# An antibody Fv against a DUF4325 domain-containing protein

## The target and its binding site

The target is a DUF4325 domain-containing protein from the Parcubacteria group, and the sequence used here may represent a single domain of it.

Target sequence: MGKTFIFNKERRGFYERMFRGINFLNFMIIELKKFGLTLTSRDDGREALAAFKPSLNNVSEHETIEIHFSGVNTFSPSWGDEFITPLFQIFGERLILVDMNNLSVQATINLLERIHKIKFNVA

The binder is an antibody Fv, made of a heavy (VH) and a light (VL) variable domain.

Starting design: VH: QVQLQQSDAELVKPGASVKISCKASGYTFTISFLHWVKQKPEQGLEWIGYIYQRYAVAKYNEKFKGKATLTADKSSSTAYMQLNSLTSEDSAVYFCKMADQAYWGQGTTLTVSS VL: DIVMTQSQKFMSTSLGNRVSVTCKASQNIMGFVAWFQQKPGQSPKTLIYSGEHRYSGVPDRFTGSGSGTDFTLTINNVQSEDLAEYFCQQSVFMSRTFGGGTKLEIK

Co-folded model of the target and the binder:
């Protein structure tokens, strides 16, 4: 099981297959629960973004990206900082956070806003 | 390309309320932010807020909370801004703008006068 | 609030010249600046978003540049229709503040 490179490559392939066929109707929806219900590992957050990045080629300059938190039980600053923060750096105000009722999600997003001195658009 | 048509100029008395409309033509109305901006006669610009019509969620500049209320009607592709408890400080031109479009609405002039 | 400062309130130039309108943010805004043109008696038109990206239909002679806190709108080969006021705006923080504007005159 110590196939760090192989394991990461296989995990990235899994994420990429999960996102095949993502909606292209003038916006993109990312359901974070598809990466798992407990999103706490920094390495997993980094790999999730790397697997997702090719799907960004289908998003025009003016389209929005919605991040859906529905179904996520735990969301840590480490995972969020590797996935959400880089997406904000790319999309700015076009990045929209949706379904943030979970307290772990709220706490993490609030912390990321304070650390990076930014404000996310929340639907 | 989306076009934004705003309601006509308003002349109102202090203490009244007004509701300004912004009608969009085009499919992007529901997948973009629609912003409202205030321009004072002396050329100051202030962001009021936006509405994300897909979920009917509005967010406000803190300075305009309680003053402005943003709503939308998807069936008519029309966004609304209601301004309450009007004073002379509310006299301005108000613009709507889609986040993904270069062109703004034509503006609605509001004059609050005794 | 983030203060957006346009230190040049007025500029005058001739047809065909290059002009640069500057804007300074009171803190790092990560390149999320927009530029607007407002011709006399008209509504604004957005020229540039996210620092350097032109909207469709905006002439190539309009170029956005800068980073961190210092941003520039450059107008190459100035035309008579460029008589307008130019505003910057930051779009990374909720207040979404505007600069005070720079009026361009064509002599």
């Amino acid at each position: 099981m110590g196939k760090t490179f192989i394991f990461n490559k296989e995990r990235r392939g899994f994420y990429e297959r999960m996102f095949r066929g993502i909606n292209f109707l003038n916006f993109m929806i990312i359901e974070l629960k598809k990466f798992g219900l407990t999103l706490t590992s920094r390495d997993d957050g980094r790999e999730a973004l790397a697997a997702f990045k090719p799907s960004l080629n289908n998003v025009s300059e003016h389209e929005t990206i919605e991040i859906h938190f529905s179904g996520v039980n735990t969301f840590s600053p480490s995972w969020g900082d590797e996935f959400i923060t880089p997406l904000f750096q790319i999309f700015g105000e076009r990045l929209i956070l949706v379904d943030m009722n979970n307290l772990s999600v709220q706490a993490t997003i609030n912390l990321l806003e304070r650390i990076h001195k930014i404000k996310f658009n929340v639907a | 390309q989306v076009q934004l048509q705003q309601s006509d100029a308003e002349l109102v008395k202090p203490g009244a309320s007004v509701k300004i409309s912004c009608k969009a033509s085009g499919y992007t109305f529901t997948i973009s932010f629609l912003h409202w901006v205030k321009q004072k006669p002396e050329q100051g610009l202030e962001w009021i807020g936006y509405i994300y019509q897909r979920y009917a969620v509005a967010k406000y500049n803190e300075k305009f909370k309680g003053k402005a209320t943003l709503t939308a009607d998807k069936s008519s592709s029309t966004a609304y801004m209601q301004l309450n408890s009007l004073t002379s400080e509310d006299s301005a031109v108000y613009f709507c703008k889609m986040a993904d479009q270069a062109y703004w609405g034509q503006g609605t002039t509001l004059t609050v006068s005794s | 609030d983030i203060v957006m400062t346009q230190s040049q309130k007025f500029m005058s130039t001739s047809l065909g010249n290059r002009v640069s309108v500057t804007c300074k943010a009171s803190q790092n805004i990560m390149g999320f600046v927009a530029w607007f043109q407002q011709k006399p008696g008209q509504s604004p038109k957005t020229l540039i978003y996210s620092g350097e990206h032109r909207y469709s239909g905006v002439p190539d002679r309009f170029t956005g540049s800068g980073s961190g806190t210092d941003f520039t709108l450059t107008i190459n080969n100035v035309q008579s229709e460029d008589l307008a006021e130019y505003f910057c705006q930051q779009s990374v923080f909720m207040s979404r503040t505007f600069g005070g504007g720079t009026k361009l005159e064509i002599k």

The site includes a strand surface (F27, E66, I96, V98), a helix with the loop that follows it (F88, Q89, G92, E93), the loop bearing E61 and H62, and the C-terminal tail from K117 to A123. Numbering is sequential along each chain and follows no antibody scheme. Binder residues are marked VH or VL, and unmarked residues belong to the target.

All structures and outcomes here are computed, so the effect of each mutation is a prediction and has not been measured.

## The heavy chain at the strand surface

The first candidate carries VH Y52F, in CDR-H2. The original tyrosine donates a hydrogen bond to E66 and lies against that residue, I96 and A123. The mutation is predicted to be damaging. No reliable pose emerges, so the new contacts are unknown. Phenylalanine differs only in lacking the hydroxyl, which suggests that the bond to E66 matters and that a ring alone is insufficient.

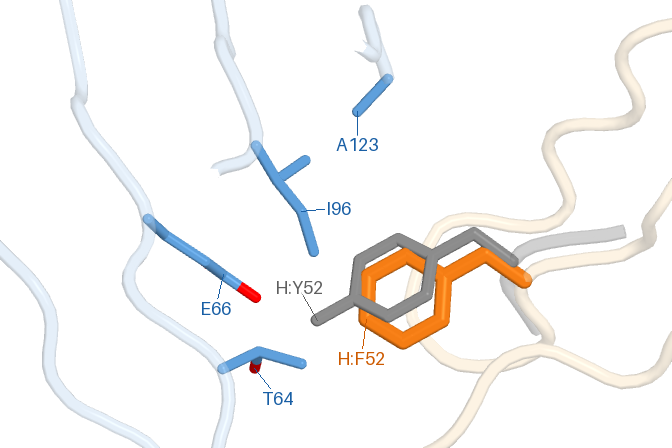
VH Y52F beside target T64, E66, I96 and A123, with the old side chain in gray, the new one in orange and the target's residues in blue. Dashes in these pictures mark polar contacts in a single prediction; the text counts only contacts that most of the models share.

In the same loop, VH R54Y replaces an arginine that forms a salt bridge with E66 and rests against F27. This candidate scores below the starting design, and its placement on the target is uncertain. Tyrosine could in principle pack against F27, but it cannot offset the negative charge of E66, and losing that ion pair is the likely cost.

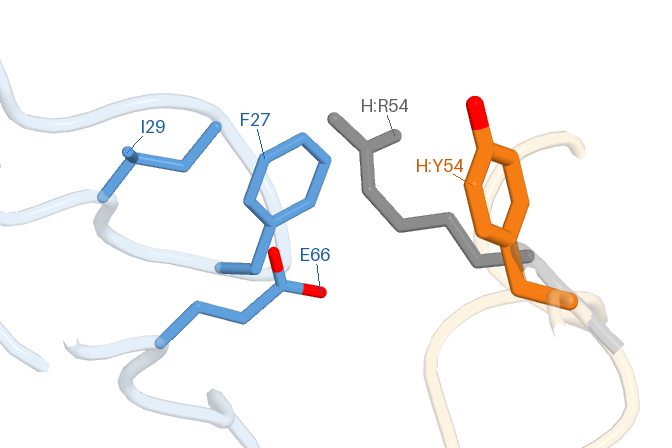
VH R54Y with target F27, I29 and E66.

VH F33L changes a CDR-H1 phenylalanine that contacts I96 and N121. The result is a predicted gain, and the candidate becomes the best design so far. Leucine keeps the same partners, while new contacts appear elsewhere: VH H35 hydrogen-bonds to E93, VH A99 meets the same glutamate, and VL M30 reaches H116. A smaller, more flexible hydrophobic side chain may let the Fv settle closer around E93.

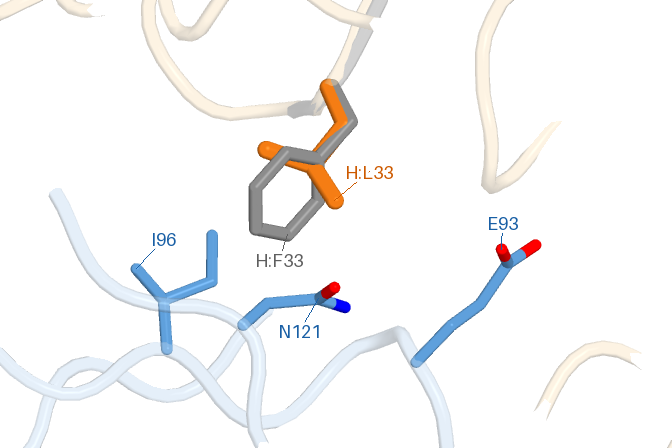
VH F33L with target E93, I96 and N121, the old binder laid onto the new pose.

## The edges of the interface

With VH L33 in place, VL Y49I alters a framework tyrosine that, in this design, only grazes E61 and R94. The modelled interaction gets much weaker, and the complex can no longer be placed with confidence. Such light contacts do not explain so large a loss. The tyrosine may support the neighboring loops in a way that a shorter, β-branched isoleucine cannot.

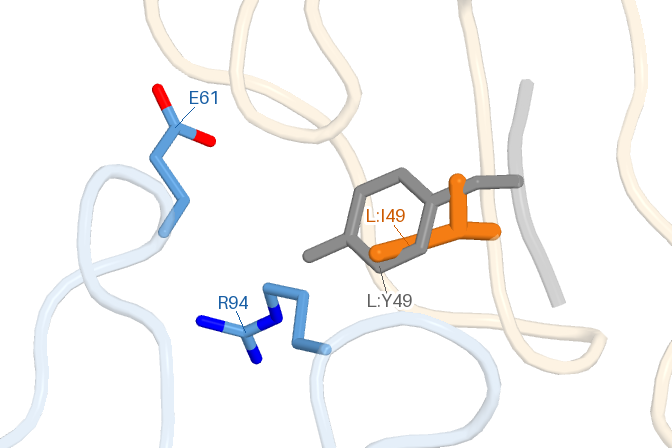
VL Y49I with target E61 and R94.

VH I31, in CDR-H1, lies against N26 and F27, and its backbone hydrogen-bonds to T64. The mutation VH I31H is predicted to be tolerated, with no clear gain, and is not carried forward. Histidine retains F27 and the backbone bond but loses N26. Either side chain can apparently cover the aromatic ring, and the main-chain bond needs no particular one.

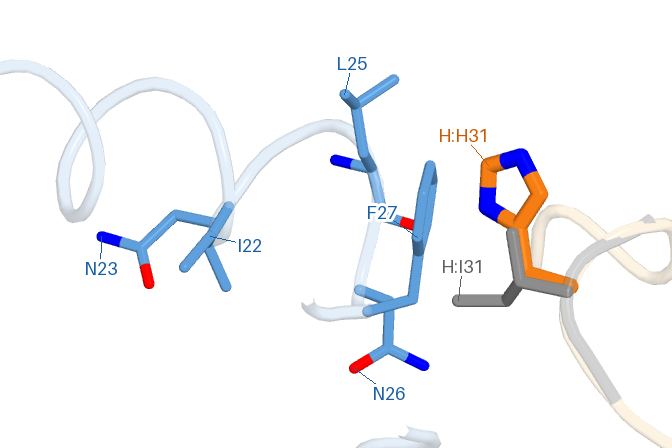
VH I31H with target I22, N23, L25, N26 and F27.

VH V57Y substitutes tyrosine for a CDR-H2 valine that touches A123, the target's terminal residue. A large predicted loss follows, and the model finds no dependable arrangement of the complex. A broad, rigid ring may be hard to accommodate here, close to where VH Y52 and VH Y55 already meet A123, although no clash can be confirmed without a trustworthy pose.

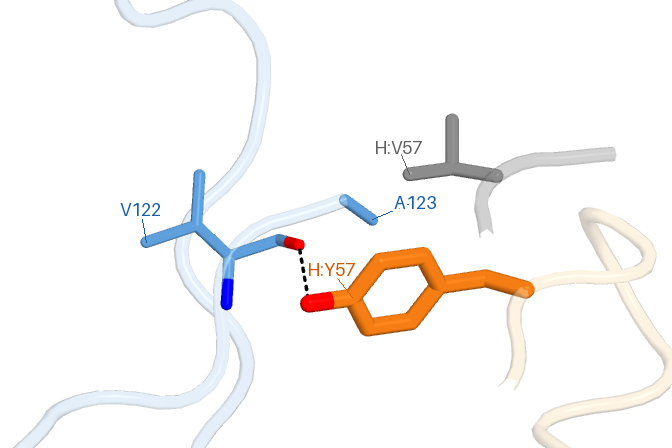
VH V57Y with target V122 and A123.

## Around E93, the helix and the tail

In CDR-H3, VH A99T enlarges an alanine that sits against E93. The candidate scores about level with the best design so far, and alanine is kept. Threonine still contacts E93, and VL M30 gains Q89. However, VH H35 loses its hydrogen bond to E93, VL M30 leaves H116, and VL V92 leaves I118. The extra bulk seems to rearrange the interface without net benefit.

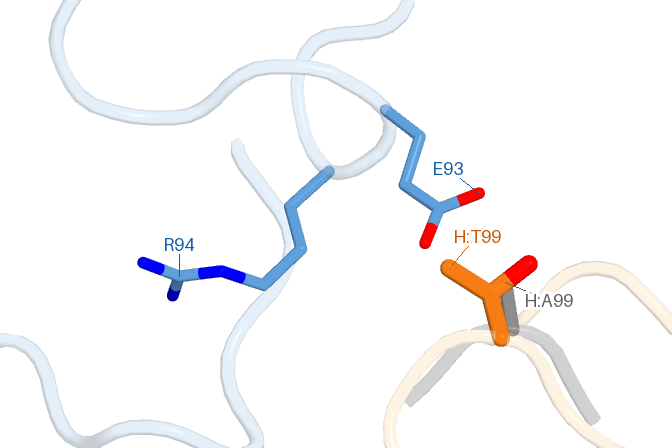
VH A99T with target E93 and R94.

VL V92E introduces a charge into CDR-L3, where valine contacts I118 and pairs backbone to backbone with K119. This candidate is predicted to bind worse, and its binding mode is unresolved. The nearby lysines K117 and K119 might seem to invite a glutamate, but the valine side chain faces a hydrophobic residue. Shielding a carboxylate from water against I118 is probably unfavorable.

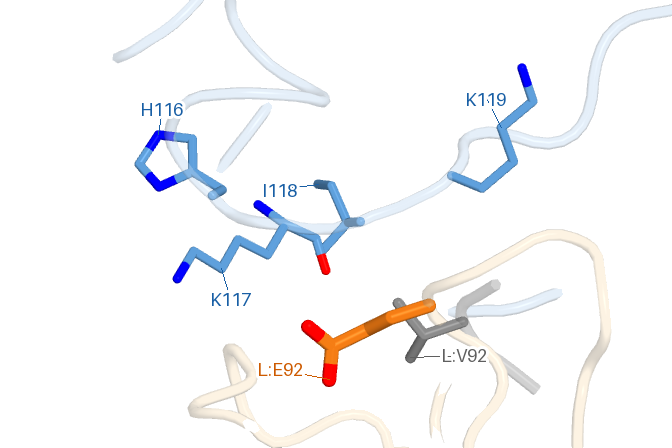
VL V92E with target H116, K117, I118 and K119.

The CDR-L1 mutation VL F32Q replaces a ring that lies over F88, Q89 and G92, at the end of the helix. The modelled interaction gets stronger, so the mutation joins VH F33L in the best design so far. Glutamine preserves the contacts with F88 and G92 and adds a hydrogen bond to the backbone of Q89. Elsewhere, VL Q27 bonds to the backbone of K117 and VL M30 gains F88 and Q89, although the salt bridge between VL R96 and E93 is lost. Helix ends often expose carbonyl groups, and an amide able to satisfy one plausibly suits this spot better than a phenyl ring.

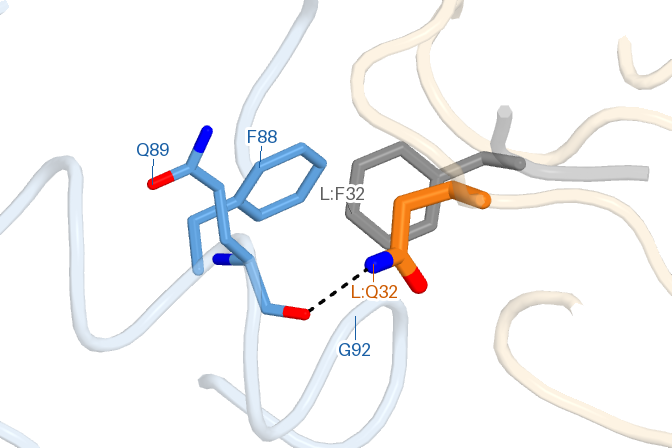
VL F32Q with target F88, Q89 and G92.

VL F93Q makes the same exchange in CDR-L3, where the phenylalanine rests on K117 and I118. It brings a large predicted gain and is also carried forward. The glutamine gives up that packing and hydrogen-bonds to the backbone of K117, while the salt bridge from VL R96 to E93 returns. The tail's exposed main chain seems better served by a polar partner, though the restored ion pair may account for part of the gain.

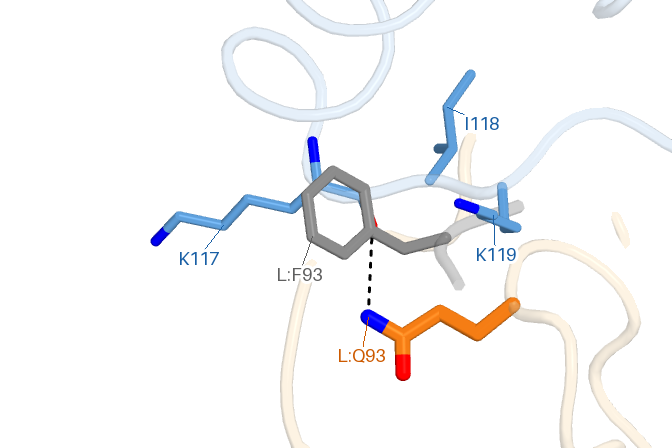
VL F93Q with target K117, I118 and K119.

VH A99T is now tested in the design containing both new glutamines, where the alanine still contacts E93. The predicted interaction is essentially unchanged, and the mutation is again left out. Threonine keeps E93, but VH D100 loses R94, and the hydrogen bonds from VH Q101 to H62 and from VL S56 to E61 disappear. In both backgrounds, then, threonine appears to fit while adding nothing overall.

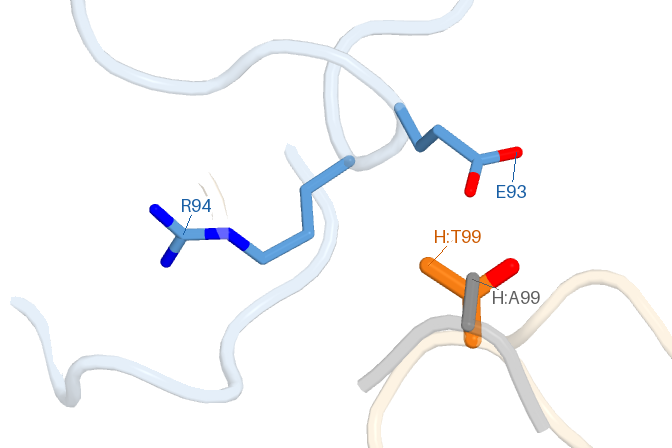
VH A99T in the updated design, with target E93 and R94.

VL M94H exchanges a CDR-L3 methionine that lies along K119. The candidate scores below the best design so far. Histidine maintains the K119 contact and even adds a hydrogen bond to the backbone of F120, so the contacts alone do not account for the loss. Flexible methionine may fit the lysine's aliphatic stem better, or the new bond may fail to repay the cost of stripping water from the imidazole.

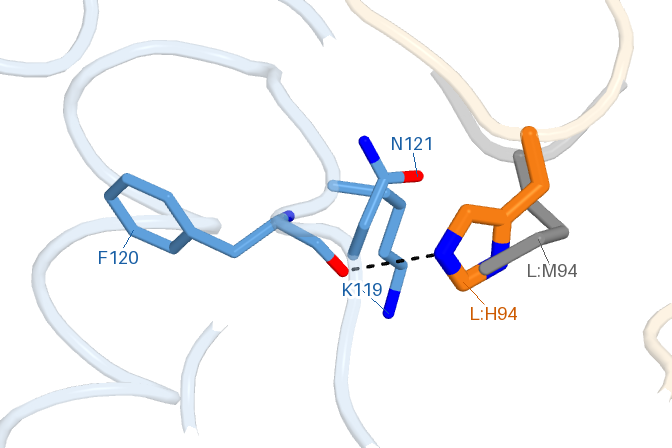
VL M94H with target K119, F120 and N121.

VL S91G removes the side chain of a CDR-L3 serine that contacts E93. The prediction is a loss. Glycine no longer reaches E93 and makes only slight contact with F88, while the salt bridge from VL R96 to E93 and the hydrogen bond from VL S56 to E61 both break. Serine probably fills space beside the glutamate and steadies the loop that presents VL R96.

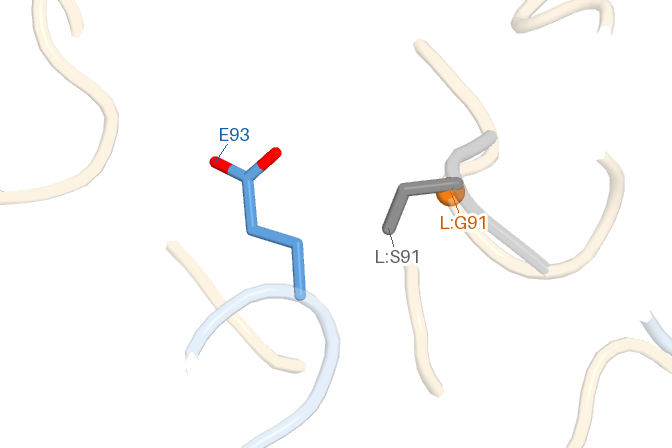
VL S91G with target E93.

## The target's C-terminus

VH V57R returns to the valine that touches A123. It is predicted to be tolerated without clear advantage, and valine stays. Arginine preserves the A123 contact and forms no new salt bridge. Since tyrosine here gave a large predicted loss, shape may matter more than size: a flexible chain can perhaps bend toward solvent where a rigid ring cannot.

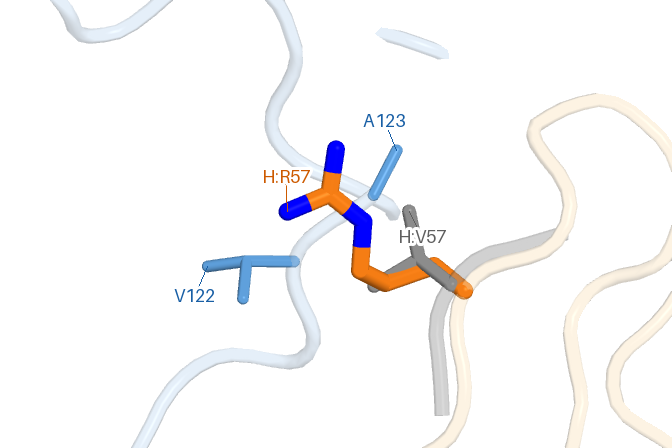
VH V57R with target V122 and A123.

## What the predictions favor

The best design overall combines VH F33L, VL F32Q and VL F93Q. It has a confidently modelled interface and is predicted to bind much better than the starting design.

Final design: VH: QVQLQQSDAELVKPGASVKISCKASGYTFTISLLHWVKQKPEQGLEWIGYIYQRYAVAKYNEKFKGKATLTADKSSSTAYMQLNSLTSEDSAVYFCKMADQAYWGQGTTLTVSS VL: DIVMTQSQKFMSTSLGNRVSVTCKASQNIMGQVAWFQQKPGQSPKTLIYSGEHRYSGVPDRFTGSGSGTDFTLTINNVQSEDLAEYFCQQSVQMSRTFGGGTKLEIK

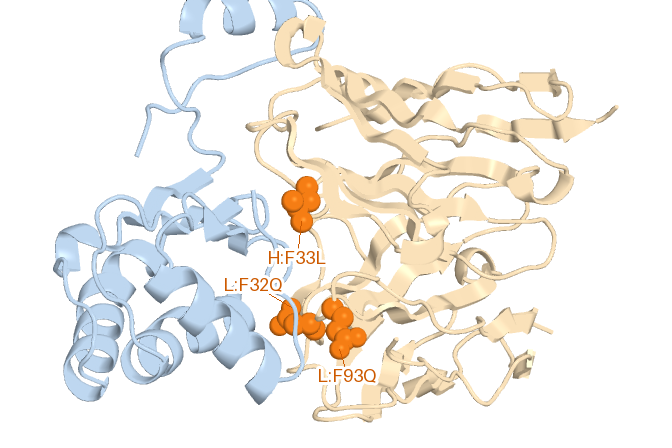
The whole final complex, with the target in pale blue, the binder in pale orange and the side chains that differ from the start as orange spheres.

On the strand surface, the predictions favor a hydrogen-bonding tyrosine at VH 52 and a positive charge at VH 54, both directed at E66, which VH Y55 also engages. Leucine is preferred to phenylalanine at VH 33, against I96 and N121. The other central glutamate, E93, is met by VH H35 and VL R96, with the small side chains of VH A99 and VL S91 alongside.

At the helix end and along the tail, the predictions favor glutamines at VL 32 and VL 93, which bond to the backbone of Q89 and K117. Nonpolar residues remain preferable at VL 92, against F88 and I118, and at VL 94, along K119, so polarity is not a general benefit here. Histidine at VH 31, arginine at VH 57 and threonine at VH 99 are predicted to be neutral.

The changes to avoid, on these predictions, are removing the hydroxyl or the charge that faces E66, placing an acid against I118, and introducing tyrosine at VH 57, histidine at VL 94 or glycine at VL 91. The framework tyrosine VL Y49 is also best retained, despite its modest contact with the target.